A tryptophan in the last helix of a DUF2487 family protein from Laceyella is the landmark of this binding site, which also takes in neighboring helices and loops. The binder is a 94-residue minibinder that faces it with three strands. All structures and binding effects described here come from computation, and none is an experimental finding.

Target sequence: MILKGIDREQWGSVAAYVDTLLLPISPVRLTGKMLQVDESLFIDELANDLEEKLRGRLLLLPAISYIGQNPEVFKPYINEIIKEMANSGFTYLILLADRAHAAILEDLQEAFAEKTGLVIITHTVEQGEQEGREANLEQAKDQLYQKVLEAWQNHA

Starting binder: MTELEREILRELRELFREMYREARREGKKHAQLAYPYGGKFVFVTVEIKGSKSILHVLPLRGASKAVRRIARLARELLEEELEELMEEFEEEEQ

The predicted pose of the binder on its target:
Amino acid sequence: MILKGIDREQWGSVAAYVDTLLLPISPVRLTGKMLQVDESLFIDELANDLEEKLRGRLLLLPAISYIGQNPEVFKPYINEIIKEMANSGFTYLILLADRAHAAILEDLQEAFAEKTGLVIITHTVEQGEQEGREANLEQAKDQLYQKVLEAWQNHA
Amino acid sequence: MTELEREILRELRELFREMYREARREGKKHAQLAYPYGGKFVFVTVEIKGSKSILHVLPLRGASKAVRRIARLARELLEEELEELMEEFEEEEQ
């Protein structure tokens, strides 16, 4: 299900079955009016594909667009999101971001391990060169899908 | 096996067959089915990779022993069903 398109009455009937949150972190850069959005689009395509494949159990949240890459802002911000989601009634949170954030997300995943009832799944991606983009997207789709199924299997 | 378990498995089998056939006819590479039972449900996925398909049967986190038992029985049943369905579509593609 996609949060921004959800019918509130429909939600009441399915909420008990939707236990997984997907939060895309889709960086956008607008340096000198140059629209550096390709990585954001790659992440958005991946998130939409996962939602379609796992519809009925997964809720896709609006993406976070972070123009700056400052870890002193990023890490505390995601930390607060995790704390809120740990009290949301959901049991899985997928953090989907670009490769540059991998170390920070891994640190956050470890920091919250066994501290809450929330299972944190991190996945980072890189679109690569333009000519390899489509192949990289298909590989990323499969890798993310398998990672979520493994988490569901292992924590069931 | 209880009468309730038999009824759930029968219903799940029919829903799975309908889902799989629809996915194959539409040329989809993935399909899923959420089955509600006892306030905790079983999530079923299938990956369709050419002539092969891969099944997953996944209860929600914190599922009771009763729900986990149904998920296990469902996996056994649906694996057999999937093999028959894969053969059905291989024959039709020839």

Substitutions are always in the binder, and each variant is built on the running best and compared with it.

## Variant 1: Q32P, M86E

Binder Gln32, in the first strand, hydrogen-bonds to the backbone of target Glu52 and Arg55, while Met86, in the second helix, has no lasting target contact. If Q32P and M86E are introduced, the predicted verdict for binding is improvement, and both are carried forward.

Pro32 packs against target Lys53, Leu54 and Arg55, and binder Ala34 and Arg61 now reach target Gly56 and Thr91, respectively. Glu86 stays out of the interface, so the fit of the rigid proline ring is the likelier cause, though it is not tested alone.

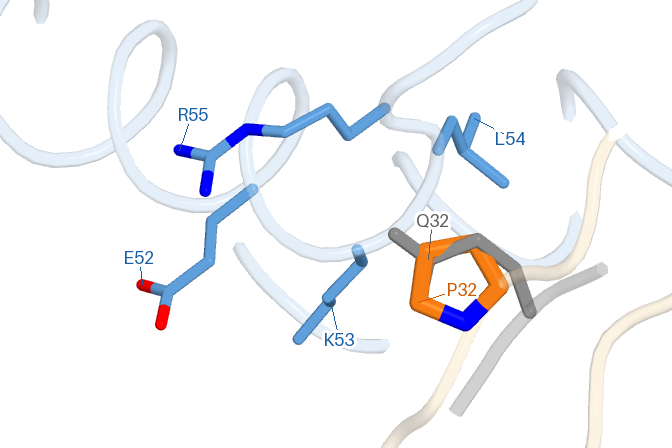
Q32P beside target Glu52, Lys53, Leu54 and Arg55, with the old side chain gray, the new one orange and target residues blue. The close-ups each come from a single predicted structure, whose polar contacts are dashed; the text follows the consensus of the predictions, so the two can differ.

## Variant 2: H56K, P59D

Binder His56, in the third strand, rests on target Leu149, and loop residue Pro59 grazes target Arg57 and Ala156. H56K with P59D, when placed in the running best, shifts predicted binding unfavorably, and the pair is dropped.

Lys56 still meets Leu149, but Asp59 only brushes Arg57, forming no salt bridge. Binder Leu58 loses its backbone hydrogen bond to Arg57, and binder Glu47 leaves target Tyr145. Replacing proline may let the neighboring backbone slip.

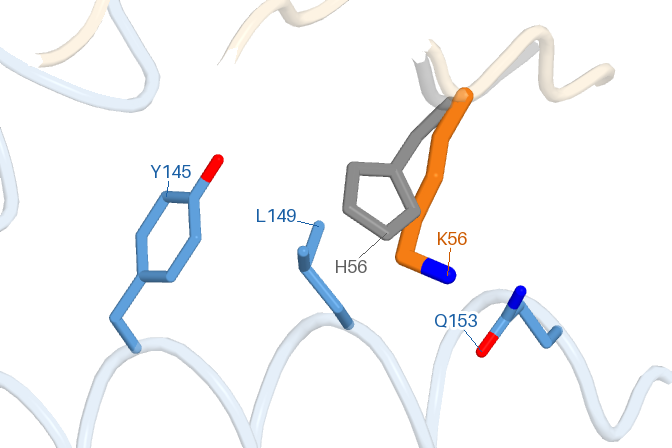
H56K near target Tyr145, Leu149 and Gln153.

## Variant 3: P32Q, P59Q

Binder Pro32 lies against target Lys53 through Arg55, and Pro59 sits at the edge of target Arg57 and Ala156. The modeled complex suggests that P32Q with P59Q greatly loosens binding, so the running best stands.

No reliable pose emerges. Undoing Pro32 plausibly costs its packing, but the starting design docks with Gln32, so Gln59 may share the blame.

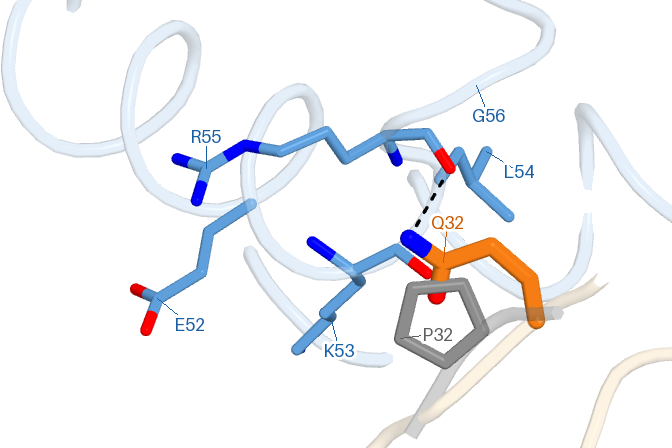
P32Q and the target stretch from Glu52 to Gly56.

## Variant 4: Y37I, F43W

Binder Tyr37 has no steady partner, whereas Phe43, in the second strand, packs against target Leu54, Arg57 and Trp152. Y37I with F43W is expected to weaken the complex severely, and neither is kept.

The binder cannot be placed with confidence. The larger indole may fit poorly where phenylalanine sits, although Ile37 could also disturb the binder's own sheet.

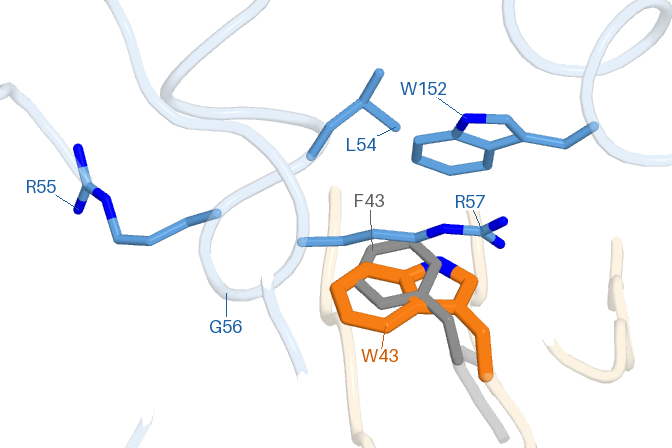
F43W among target Leu54, Arg55, Gly56, Arg57 and Trp152.

## Variant 5: P59Y, R61K

Binder Pro59 only skims the target. Arg61, in the same loop, lies against target Thr91 and His155 and hydrogen-bonds to the Gly117 backbone. If P59Y and R61K are introduced, binding is predicted to improve, and both join the running best.

Tyr59 packs on target Ala156, while Lys61 retains only Thr91. Binder Thr45 gains target Leu149, and the backbone bond from binder Leu58 to target Arg57 disappears. A broad ring covering the small alanine may outweigh the lost hydrogen bonds, but the two substitutions cannot be separated.

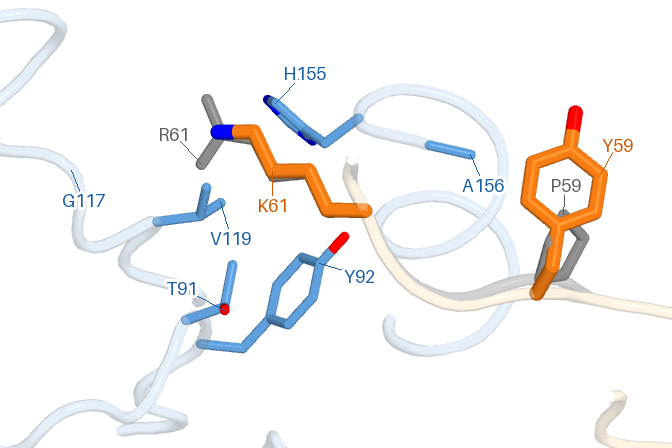
R61K and P59Y with target Thr91, Gly117, His155 and Ala156.

## Variant 6: H30D, F43E

Binder His30, in the first strand, leans on target Lys53 and Tyr145, and Phe43 on target Leu54, Arg57 and Trp152. H30D with F43E, placed in the running best, shifts modeled binding sharply for the worse and is discarded.

There is no dependable pose. Although lysine and arginine lie close by, these positions seem to need packing rings more than complementary charge, and burying a carboxylate beside leucine and tryptophan is generally costly.

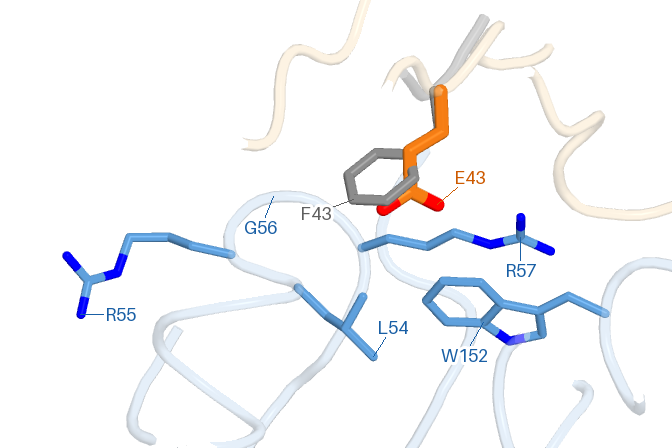
F43E laid onto the earlier design's pose, near target Leu54, Arg57 and Trp152.

## Variant 7: H56I, K61A

Binder His56 touches target Leu149, and Lys61 touches target Thr91. The model suggests that H56I with K61A loosens binding greatly versus the running best, which stays in place.

No convincing arrangement is found. Alanine is probably too short to reach Thr91, and isoleucine, though a natural partner for leucine, lacks histidine's flat shape and hydrogen-bonding ability.

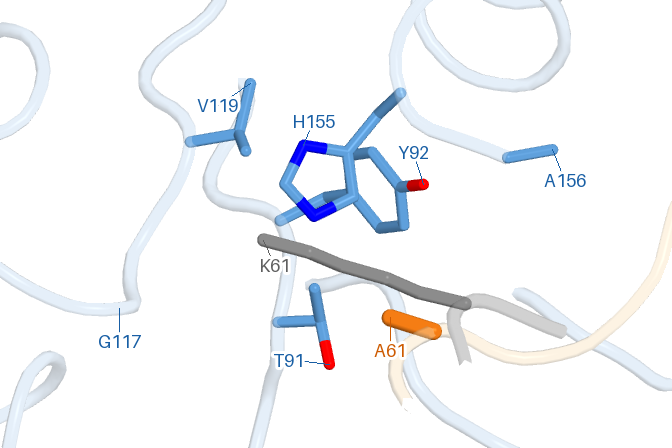
K61A near target Thr91, Tyr92, Gly117 and His155.

## Variant 8: F41Y, K61E

Binder Phe41, in the second strand, packs on target Tyr17, and Lys61 on target Thr91. Note that F41Y with K61E is expected to weaken the complex greatly; the pair is set aside.

Again the pose is uncertain. Together with the alanine variant, this suggests that position 61 prefers a long, positively charged side chain, though the added hydroxyl at position 41 may also interfere.

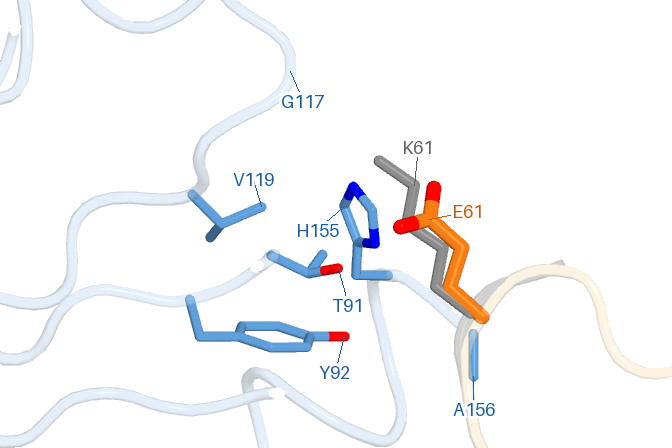
K61E near target Thr91, Tyr92, Gly117 and His155.

## Variant 9: P36S, L58F, E93D

Binder Pro36, in the first strand, contacts target Tyr17; Leu58, in the third, contacts target Trp152 and Gln153; and Glu93 has no steady partner. If P36S, L58F and E93D are introduced, the computed verdict is a large improvement, and all three are carried forward.

Phe58 spans target Leu149, Trp152 and Gln153. Ser36 keeps Tyr17, and Asp93 stays clear of the target. Binder Phe43 adds target Arg55 and Gly56, while binder Thr45 loses its hydrogen bond to target Tyr145 and its contact with Leu149. Fuller aromatic coverage of the target helix is the most plausible explanation, though L58F is not isolated.

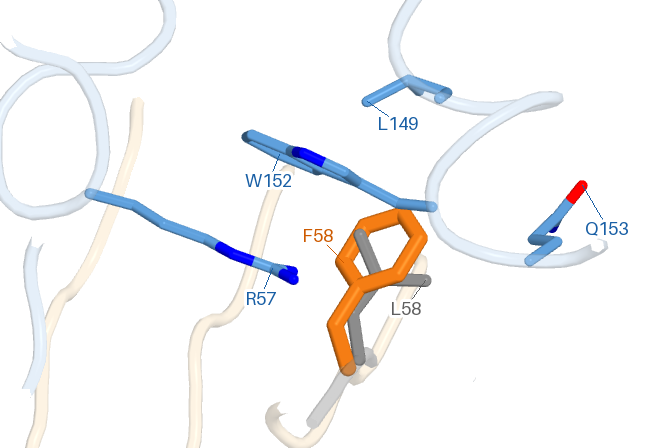
L58F with target Arg57, Leu149, Trp152 and Gln153.

## Variant 10: H30Q, F43V

Binder His30 rests on target Lys53 and Tyr145, and Phe43 now covers target Leu54 through Arg57 as well as Trp152. H30Q with F43V, placed in the running best, shifts predicted binding very unfavorably and is not retained.

The model yields no trustworthy pose. Valine is hydrophobic but probably too small to bridge the target's loop and helix, and losing the histidine ring may compound this.

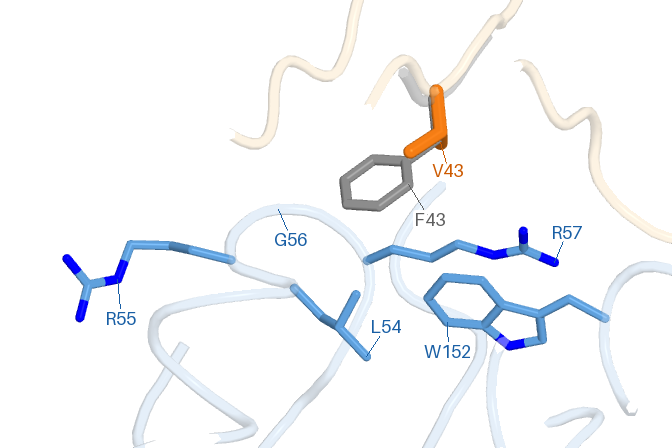
F43V laid onto the earlier design's pose, near target Leu54, Gly56, Arg57 and Trp152.

## Variant 11: K28Q, L60R

Binder loop residue Lys28 forms a salt bridge with target Glu52, and Leu60 nestles against target Tyr17, Asp19 and Arg57. The modeled complex suggests that K28Q with L60R loosens binding, leaving the running best unchanged.

Gln28 has no stable contact. Arg60 hydrogen-bonds to the backbone of target Ala16 rather than pairing with Asp19. That bond apparently does not repay the lost salt bridge and packing.

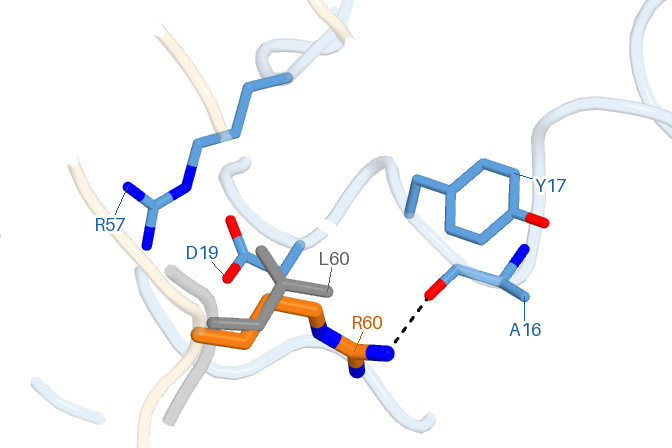
L60R with target Ala16, Tyr17, Asp19 and Arg57.

## Variant 12: G39W, F43W

Binder Gly39, in a loop, just brushes target Tyr17, and Phe43 sits between target Leu54 through Arg57 and Trp152. G39W with F43W is expected to weaken the complex markedly, and both are dropped.

Trp39 merely grazes target Ala16 and Tyr17. Trp43 keeps Leu54, Arg57 and Trp152 and hydrogen-bonds to the Arg55 backbone, but leaves Gly56, while binder Pro32 loses Leu54. New hydrogen bonds also link binder Gly38 to target Tyr17 and binder Thr45 to target Tyr145, so the contacts do not readily explain so large a drop. Crowding at position 43 would fit both tryptophan variants.

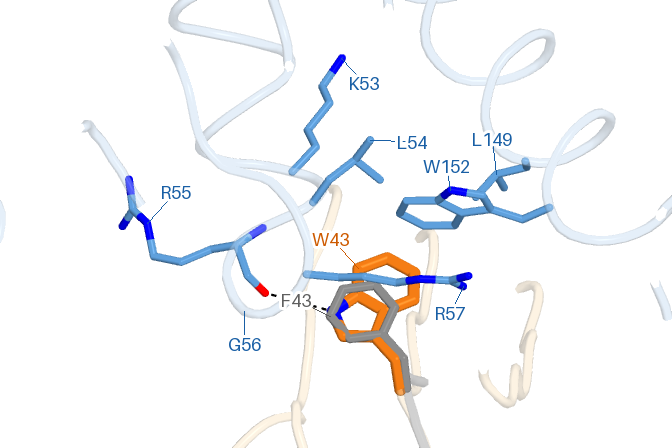
F43W with target Leu54, Arg55, Gly56, Arg57 and Trp152.

## Variant 13: A31G, Y59T

Binder Ala31, in the first strand, lightly touches target Lys53, and Tyr59 covers target Ala156. If A31G and Y59T are introduced, the predicted result is severe impairment, so neither is adopted.

No pose is well defined. Threonine offers less surface than tyrosine, and glycine may destabilize the strand.

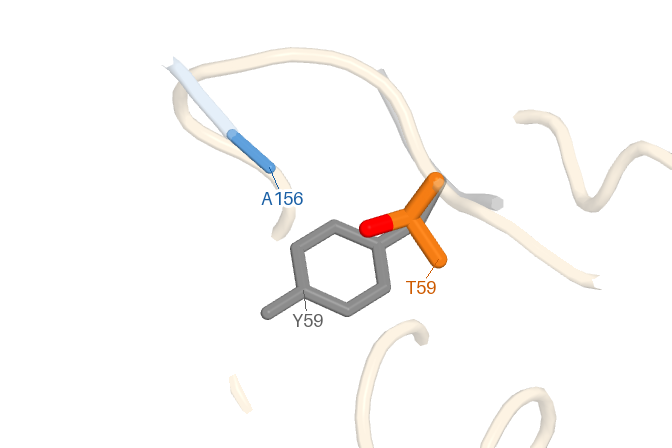
Y59T laid onto the earlier design's pose, beside target Ala156.

## Variant 14: P32A, A34V

Binder Pro32 packs along target Lys53 through Arg55, and Ala34, on the same strand, meets target Gly56. P32A with A34V, placed in the running best, shifts computed binding unfavorably and is left behind.

Ala32 only skims Lys53 and Arg55, while Val34 still meets Gly56. The salt bridge from binder Lys28 to target Glu52 breaks, and binder Leu60 loses target Arg57. Less bulk at position 32 and more at 34 may unseat the strand.

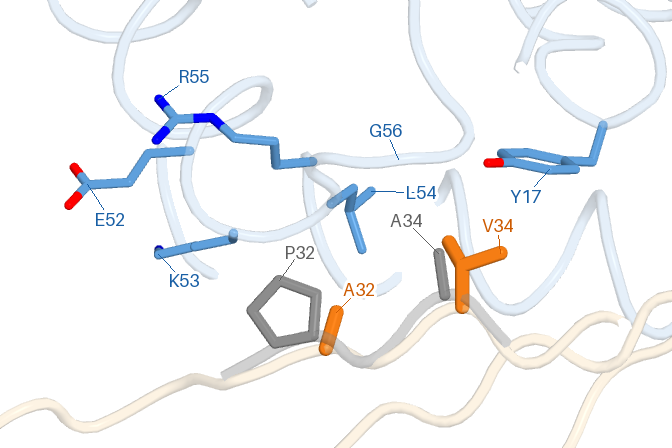
P32A and A34V with target Lys53, Leu54, Arg55 and Gly56.

## Variant 15: P32S, L60V

Binder Pro32 contacts target Lys53 through Arg55, and Leu60 contacts target Tyr17, Asp19 and Arg57. The model suggests that P32S with L60V loosens binding, and the running best is retained.

Ser32 trades packing for a hydrogen bond to the Lys53 backbone, and the shorter Val60 reaches only Tyr17. The Lys28 salt bridge is lost again, hinting that proline helps position the preceding binder loop.

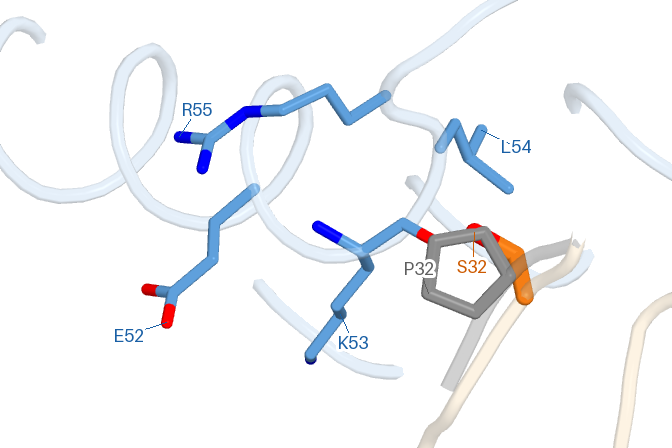
P32S with target Glu52, Lys53, Leu54 and Arg55.

## The final design

The overall best is variant 9, which carries Q32P, P36S, L58F, P59Y, R61K, M86E and E93D. It is predicted to bind far better than the start, with a confidently modeled interface.

Final binder: MTELEREILRELRELFREMYREARREGKKHAPLAYSYGGKFVFVTVEIKGSKSILHVFYLKGASKAVRRIARLARELLEEELEELEEEFEEEDQ

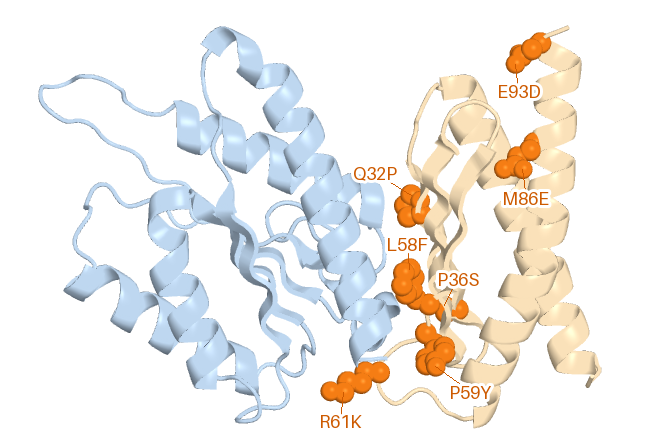
The final complex, with the target pale blue, the binder pale orange and side chains that differ from the start as orange spheres.

## What the target wants

The predictions favor close packing by rings, with the caveat that every variant combines substitutions. At the center, they favor binder Phe43 between the target's Leu54 to Arg57 stretch and Trp152, and Phe58 across target Leu149, Trp152 and Gln153. Binder Pro32 suits target Lys53 through Arg55, with a small Ala34 against Gly56.

Around this core, the favored binder has histidines at 30 and 56, facing target Tyr145 and Leu149 respectively, along with Phe41 on target Tyr17 and Tyr59 on target Ala156. Leu60 fills the space by target Tyr17, Asp19 and Arg57. Lys28 pairs with target Glu52, and a long basic side chain at 61 reaches target Thr91.

The predictions disfavor larger, smaller or charged replacements for Phe43, non-aromatic polar residues at 59, alanine or glutamate at 61, and giving up packing at 32 or 60 for a hydrogen bond.